User: What surface of the target does this nanobody cover?

Expert: It covers a helical face and a neighboring loop on a DNA-binding domain-containing protein from Pseudomonadota, possibly shown here as a single domain. All structures and binding outcomes that follow are computed, not measured.

User: Here is the target: MVEIEPAVADLAPTADQLTPYDEARLRLYLRLLDAEAEGADWREVARIVLKRDPAREPGRSRLCWSTHLSRARWIAGRCFGEAISPGTRKSRRK

And the starting nanobody: DVQLVESGGGLVQAGGSLRLSCAASGFTFSDYAMYWGRQAPGKGREWVSGIDADDGSTAYASSVKGRFTISRDNAKNTLYLQMNNLKPEDTALYYCVKDNYDSSTGRYVSSSLFYWGQGTQVTVSS

The two are predicted to dock like this:
Amino acid sequence: MVEIEPAVADLAPTADQLTPYDEARLRLYLRLLDAEAEGADWREVARIVLKRDPAREPGRSRLCWSTHLSRARWIAGRCFGEAISPGTRKSRRK
Amino acid sequence: DVQLVESGGGLVQAGGSLRLSCAASGFTFSDYAMYWGRQAPGKGREWVSGIDADDGSTAYASSVKGRFTISRDNAKNTLYLQMNNLKPEDTALYYCVKDNYDSSTGRYVSSSLFYWGQGTQVTVSS
């Protein structure tokens, strides 16, 4: 079965709340984090996960990857820790 | 210490132009992708534009494509945003932003993924 993925913007959201864009792409964000943990080359990640063409548009693809990776990390931190939540931070560790 | 100092904001009539500048120091400017971000009143931040360090490729938010042009001058450690055909909805605090990703090492140089400047205000009157 073929699954249709939503289109990926050139630049990810930076809002301090989850957006509808984010909610539609949670799997994409998880794939970015998994690829980062494995040390994958950003060009392969941009091509496979973000559906970009880094051979044809390398800089544009990298900006897309960088902003979406940043968003993925923010989302992951929001789900697991208070250190990223802006309303609760004393940065008290553990 | 990384410093990003934005300038060039101001009050302008709809249809007008402004050029924003960002003086960067405390890092090797030419090694890092740079961005402009903005925050309109009552809204969250959004990316406006980005420019890559290696090949100088650019990306733009759809709302500004064709009107705004990001550029950089690595000899002067300066990032620019040329803003043409300004609209009232472009009213925002505009931030210079440094990507902390070092592509040569494949690692971030900071626990924060981006460093945001203090911003320069752009107000577009109708």

Numbering runs sequentially along each chain, with no antibody scheme. Each step is compared with the template, the best design so far. What does G to Y at position 50 do?

Expert: Predicted binding is far weaker. This CDR2 glycine only grazes the target's L63, and with tyrosine the model cannot place the binder reliably. There is probably no room for a ring.

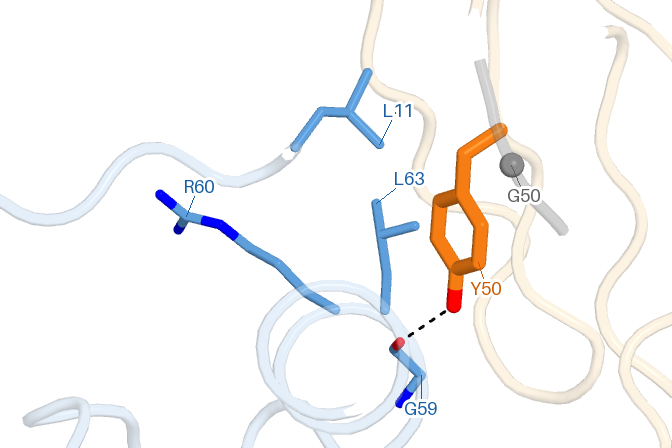
G to Y at position 50 near target L11, G59 and L63, with the old side chain gray, the new one orange and target residues blue. Here and below, any dashes link polar atoms that lie close in one sampled model; only those that persist from model to model count as bonds in the text.

User: And S to T at position 57?

Expert: It ranks worse. The CDR2 serine rests against the target's G59, while threonine leaves the binding mode uncertain. Its extra methyl group may crowd that close approach to the backbone.

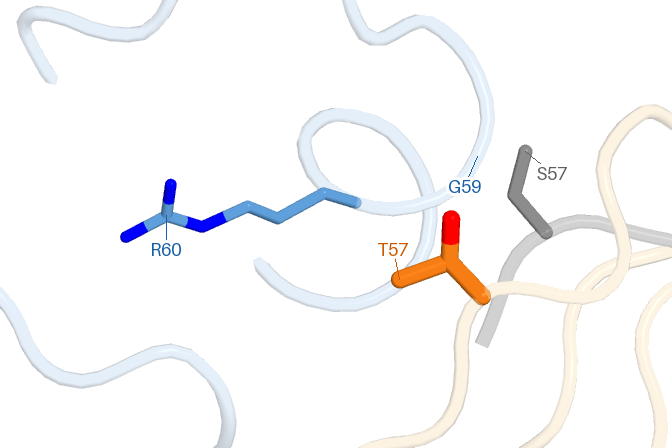
S to T at position 57, beside target G59 and R60.

User: What about F to W at position 114?

Expert: The calculation disfavors it. In CDR3, F114 lies across the target's S66, T67 and S70, and no dependable complex emerges with tryptophan. Those short side chains may form a shelf that fits only the smaller ring.

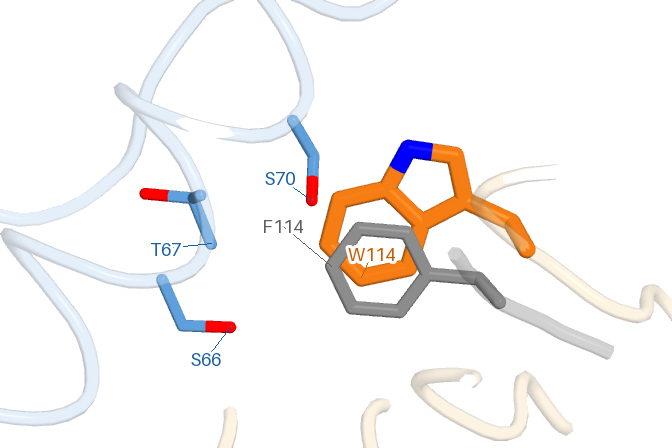
F to W at position 114, with target S66, T67 and S70.

User: Next is D to Y at position 99.

Expert: That design is less likely to bind, by the model. The CDR3 aspartate makes a salt bridge with the target's R62 and a hydrogen bond to S66. Tyrosine removes the charge and adds bulk, and the pose becomes doubtful.

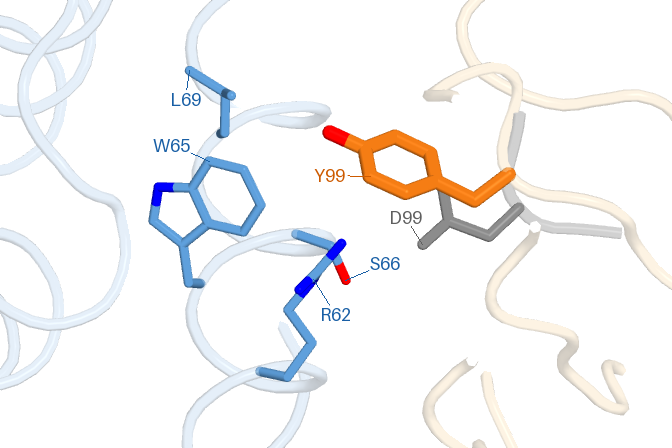
D to Y at position 99, near target R62 and S66.

User: How does D to K at position 52 fare?

Expert: It ranks far worse. D52, in CDR2, touches the target's G59 and pairs with R62. Lysine yields no convincing pose, plausibly because it brings a longer, positive side chain up to a positive arginine.

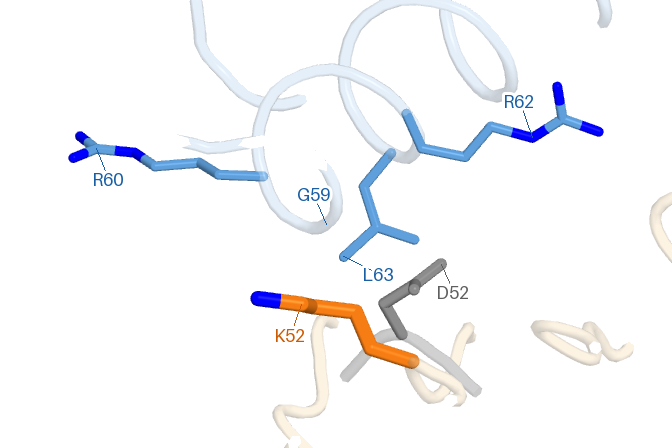
D to K at position 52, near target G59 and R62.

User: And Y to E at position 101?

Expert: The mutation is computed to be unfavorable. This CDR3 tyrosine leans on the target's R62 and W65, and the model finds no settled arrangement with glutamate. An acid near arginine sounds attractive, but the flat ring seems to matter more here.

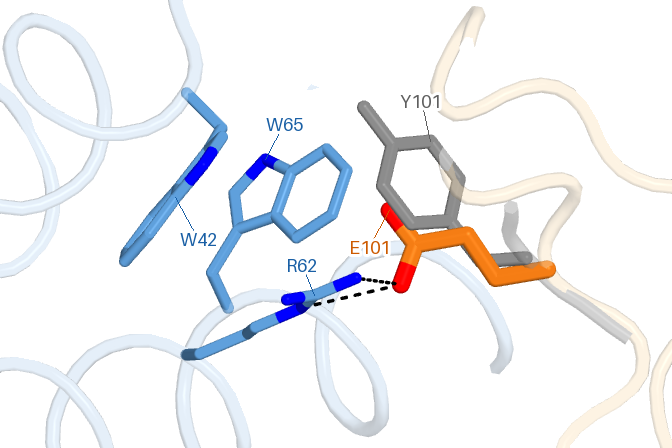
Y to E at position 101, with target W42, R62 and W65.

User: What happens with S to P at position 111?

Expert: Predicted binding is stronger, and this becomes the template. The CDR3 serine has no lasting contact with the target, whereas the proline's backbone hydrogen-bonds to the target's R73. The binder's Y108 also gains contact with W65. Proline restricts backbone rotation, so it may hold the loop in a shape that suits the helix.

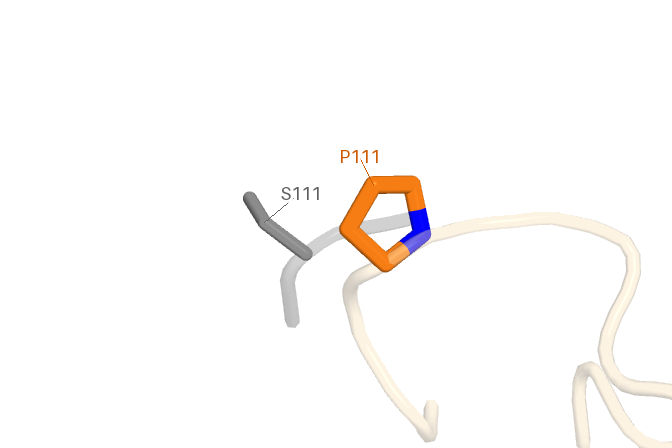
S to P at position 111, with no target residue close enough to be drawn.

User: With P111 in place, what about D to E at position 99?

Expert: It ranks worse. Glutamate keeps the hydrogen bond to the target's S66 but loses the salt bridge to R62. The binder's D52 loses R62 too, and Y101 leaves W65, although A59 gains L63. The charge is unchanged, so the extra length probably upsets the fit.

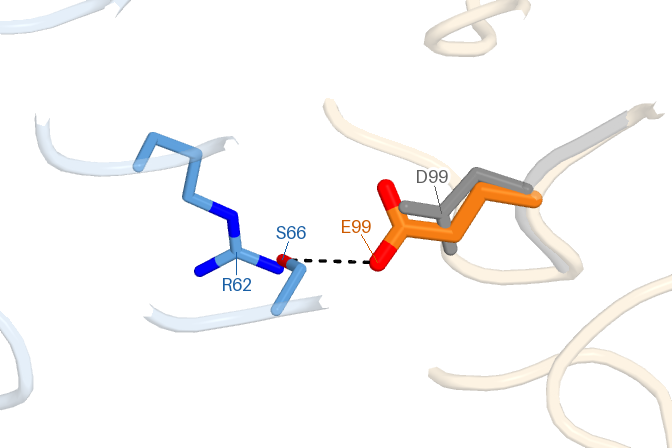
D to E at position 99, with target R62 and S66 and the old binder laid onto the new pose.

User: And D to Y at position 55?

Expert: This one is disfavored by the calculation. The CDR2 aspartate hydrogen-bonds to the backbone of the target's G59, while tyrosine makes no persistent contact. The binder's D52 takes over that bond but gives up its salt bridge with R62, apparently a poor exchange.

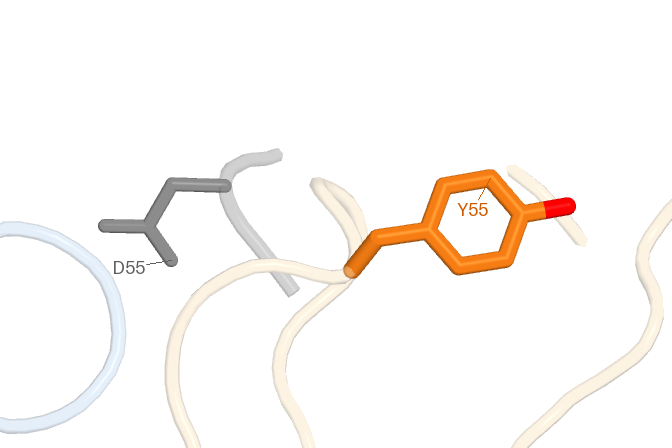
D to Y at position 55, with the old binder laid onto the new pose and no target residue close enough to be drawn.

User: What does Y to R at position 35 do?

Expert: The binder is much less likely to bind, by the model. Y35, in CDR1, sits against the target's L63 and T67, and arginine gives no trustworthy pose. A flexible, charged side chain is probably a poor match for this largely nonpolar patch.

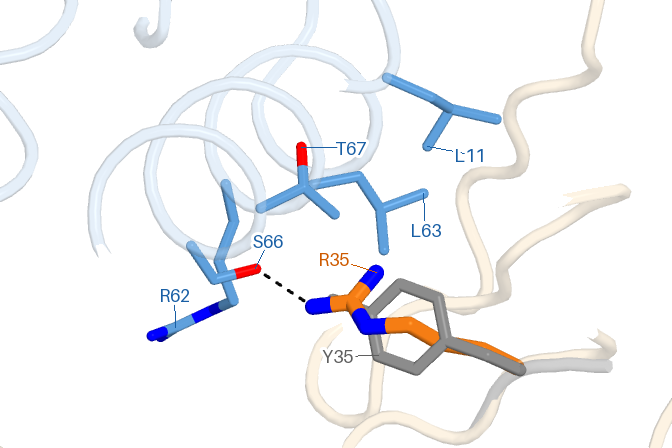
Y to R at position 35, near target R62, L63 and T67.

User: How about A to N at position 33?

Expert: Predicted binding is weaker. The CDR1 alanine just brushes the target's R62 and L63. Asparagine makes fuller contact with L63, but three CDR3 residues let go: Y101 of R62, Y108 of W65 and P111 of R73. The larger residue may nudge that loop off the helix.

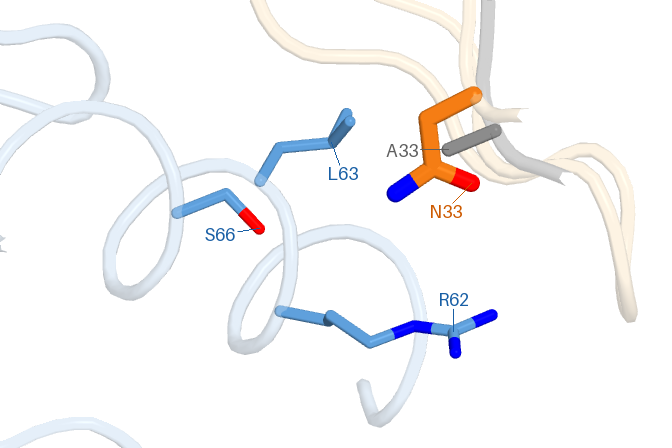
A to N at position 33, with target R62, L63 and S66.

User: And A to W at position 59 of the binder?

Expert: It ranks worse. Like the CDR2 alanine, tryptophan lies against the target's D10 and L11, and it adds a hydrogen bond to D10. In the framework, W47 gains a bond to the backbone of the target's A12, while the backbone of E46 loses one to T14. These contacts do not explain the decline.

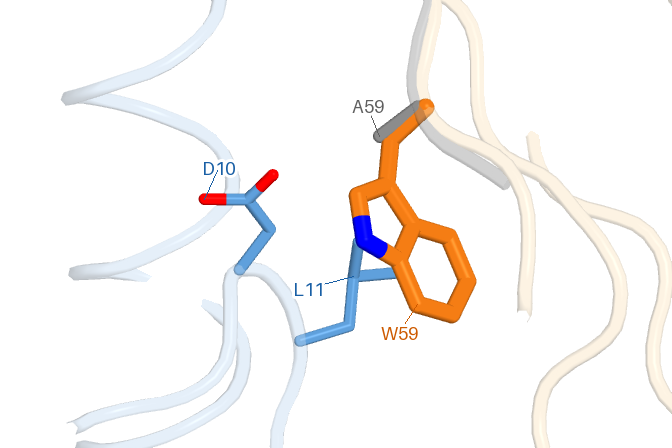
A to W at position 59, with target D10 and L11 and the old binder laid onto the new pose.

User: What about D to T at position 55?

Expert: That is computed to be unfavorable. Threonine only skims the target's P58 and G59, without aspartate's hydrogen bond to the G59 backbone, and the binder's P111 loses its bond to R73. Both replacements here drop the G59 bond, suggesting that the carboxylate is useful.

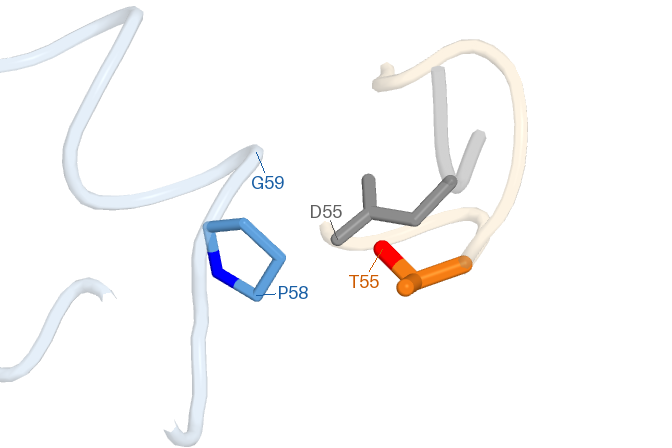
D to T at position 55, beside target P58 and G59.

User: And Y to W at position 35?

Expert: The calculation strongly disfavors it. Tyrosine's fit against the target's L63 and T67 gives way to an unresolved pose. Taken with the arginine result, this suggests that the site needs a ring of about tyrosine's size.

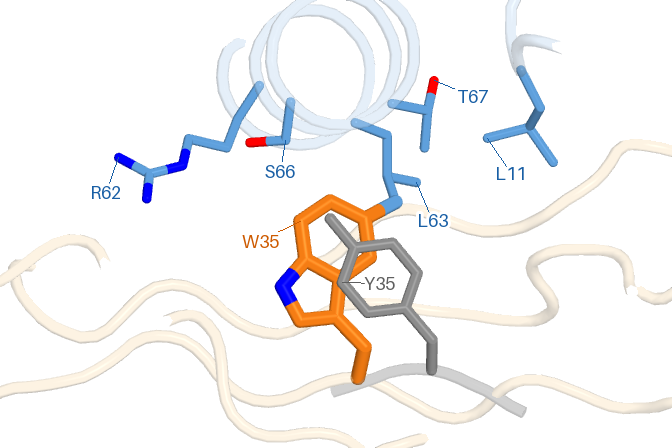
Y to W at position 35, near target L11, L63 and T67.

User: What comes of L to I at position 113?

Expert: It ranks better and joins P111 in the template. Both side chains at this CDR3 position touch the target's L69, S70 and R73, and the backbones of the binder's R45 and E46 lose their hydrogen bonds to T14. Isoleucine's branching may suit the helix, but the contacts do not account for the gain.

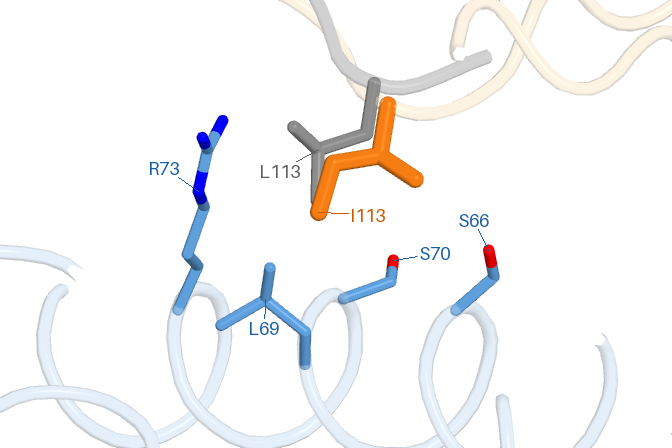
L to I at position 113, with target L69, S70 and R73.

User: Next, D to E at position 52?

Expert: Predicted binding is much weaker. Glutamate keeps the salt bridge to the target's R62, touches P58 and bonds to the G59 backbone, but the whole binder shifts. Its Y35 trades T67 for G59, W47 trades T14 for D10, and R45 loses a backbone bond with A15. Accommodating the longer acid seems to displace the rest of the interface.

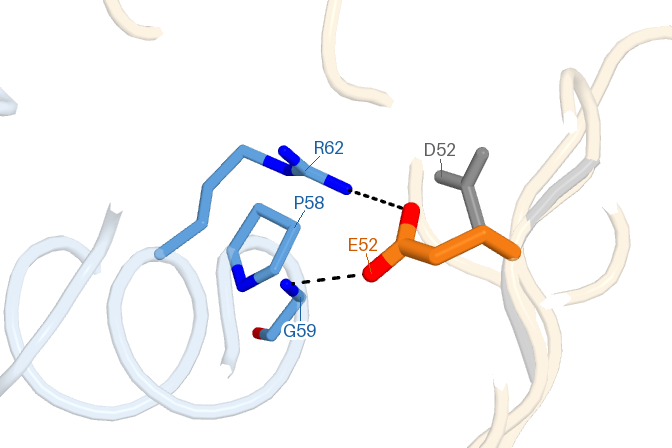
D to E at position 52, with target P58, G59 and R62 and the old binder laid onto the new pose.

User: And D to A at position 99?

Expert: It ranks far worse. In this template, aspartate's steady contact is the hydrogen bond to the target's S66, which alanine cannot make. The backbones of the binder's R45 and E46 regain T14, evidently without compensating. All three replacements point to a need for a short acid here.

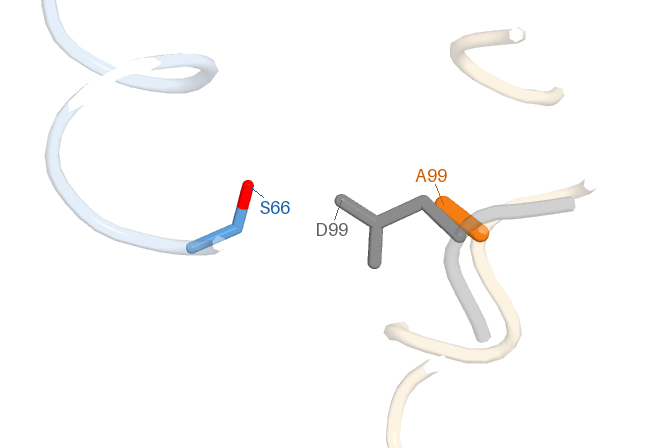
D to A at position 99, beside target S66.

User: What about D to W at position 52?

Expert: The mutation is computed to be highly unfavorable. Aspartate meets the target's G59 and R62, whereas tryptophan leaves no credible pose. Lysine, glutamate and tryptophan are all larger than aspartate, so limited space is a likely common cause.

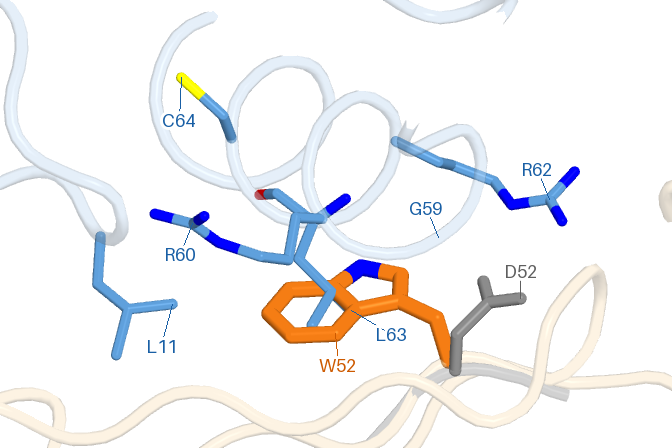
D to W at position 52, near target G59, R62 and L63, with the variant laid onto the template's pose.

User: And Y to W at position 101?

Expert: The calculation favors it, so it is carried forward. Tyrosine in this template already touches the target's W42, R62 and W65, and tryptophan keeps the same partners. Its broader ring probably covers them more fully, which fits the poorer result with glutamate.

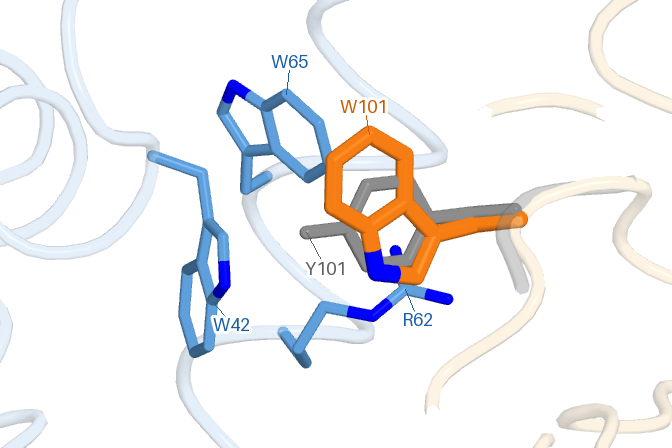
Y to W at position 101, with target W42, R62 and W65.

User: Which design comes out best?

Expert: The one combining S to P at position 111, L to I at position 113 and Y to W at position 101, all in CDR3. It ranks far better than the start, and its predicted interface is confident.

Its sequence is: DVQLVESGGGLVQAGGSLRLSCAASGFTFSDYAMYWGRQAPGKGREWVSGIDADDGSTAYASSVKGRFTISRDNAKNTLYLQMNNLKPEDTALYYCVKDNWDSSTGRYVSPSIFYWGQGTQVTVSS

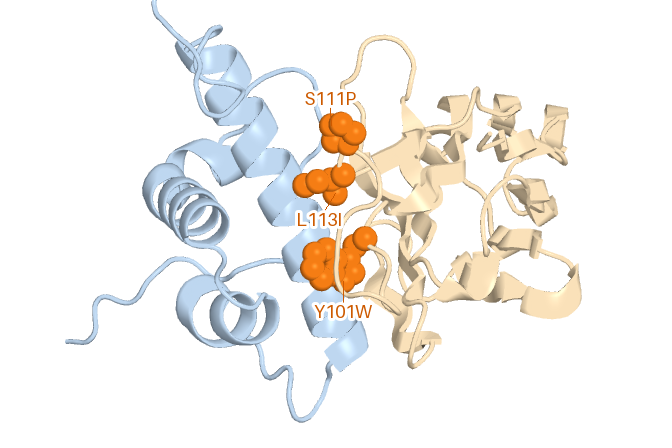
The final complex, with the target pale blue, the binder pale orange and side chains that differ from the start as orange spheres.

User: So what does this target want from a binder?

Expert: The predictions favor a CDR3 that fits closely along the target's helix. That means a broad aromatic at binder position 101 against W42, R62 and W65, proline at 111 with its backbone bonded to R73, isoleucine at 113 against L69, S70 and R73, and phenylalanine at 114 over S66, T67 and S70. The binder's Y35 covers L63 and T67, while framework R45 and W47 meet the target's loop around T14, though those two are never mutated.

The calculation also prefers short acids: binder D99 toward the target's R62 and S66, and D52 and D55 near G59. Size may matter as much as charge at 52, whose salt bridge is absent from the final model.

It disfavors enlarging the binder's A33, G50, S57 or A59, lengthening or removing those acids, putting tryptophan at 35 or 114, and replacing the rings at 35 or 101 with charged side chains.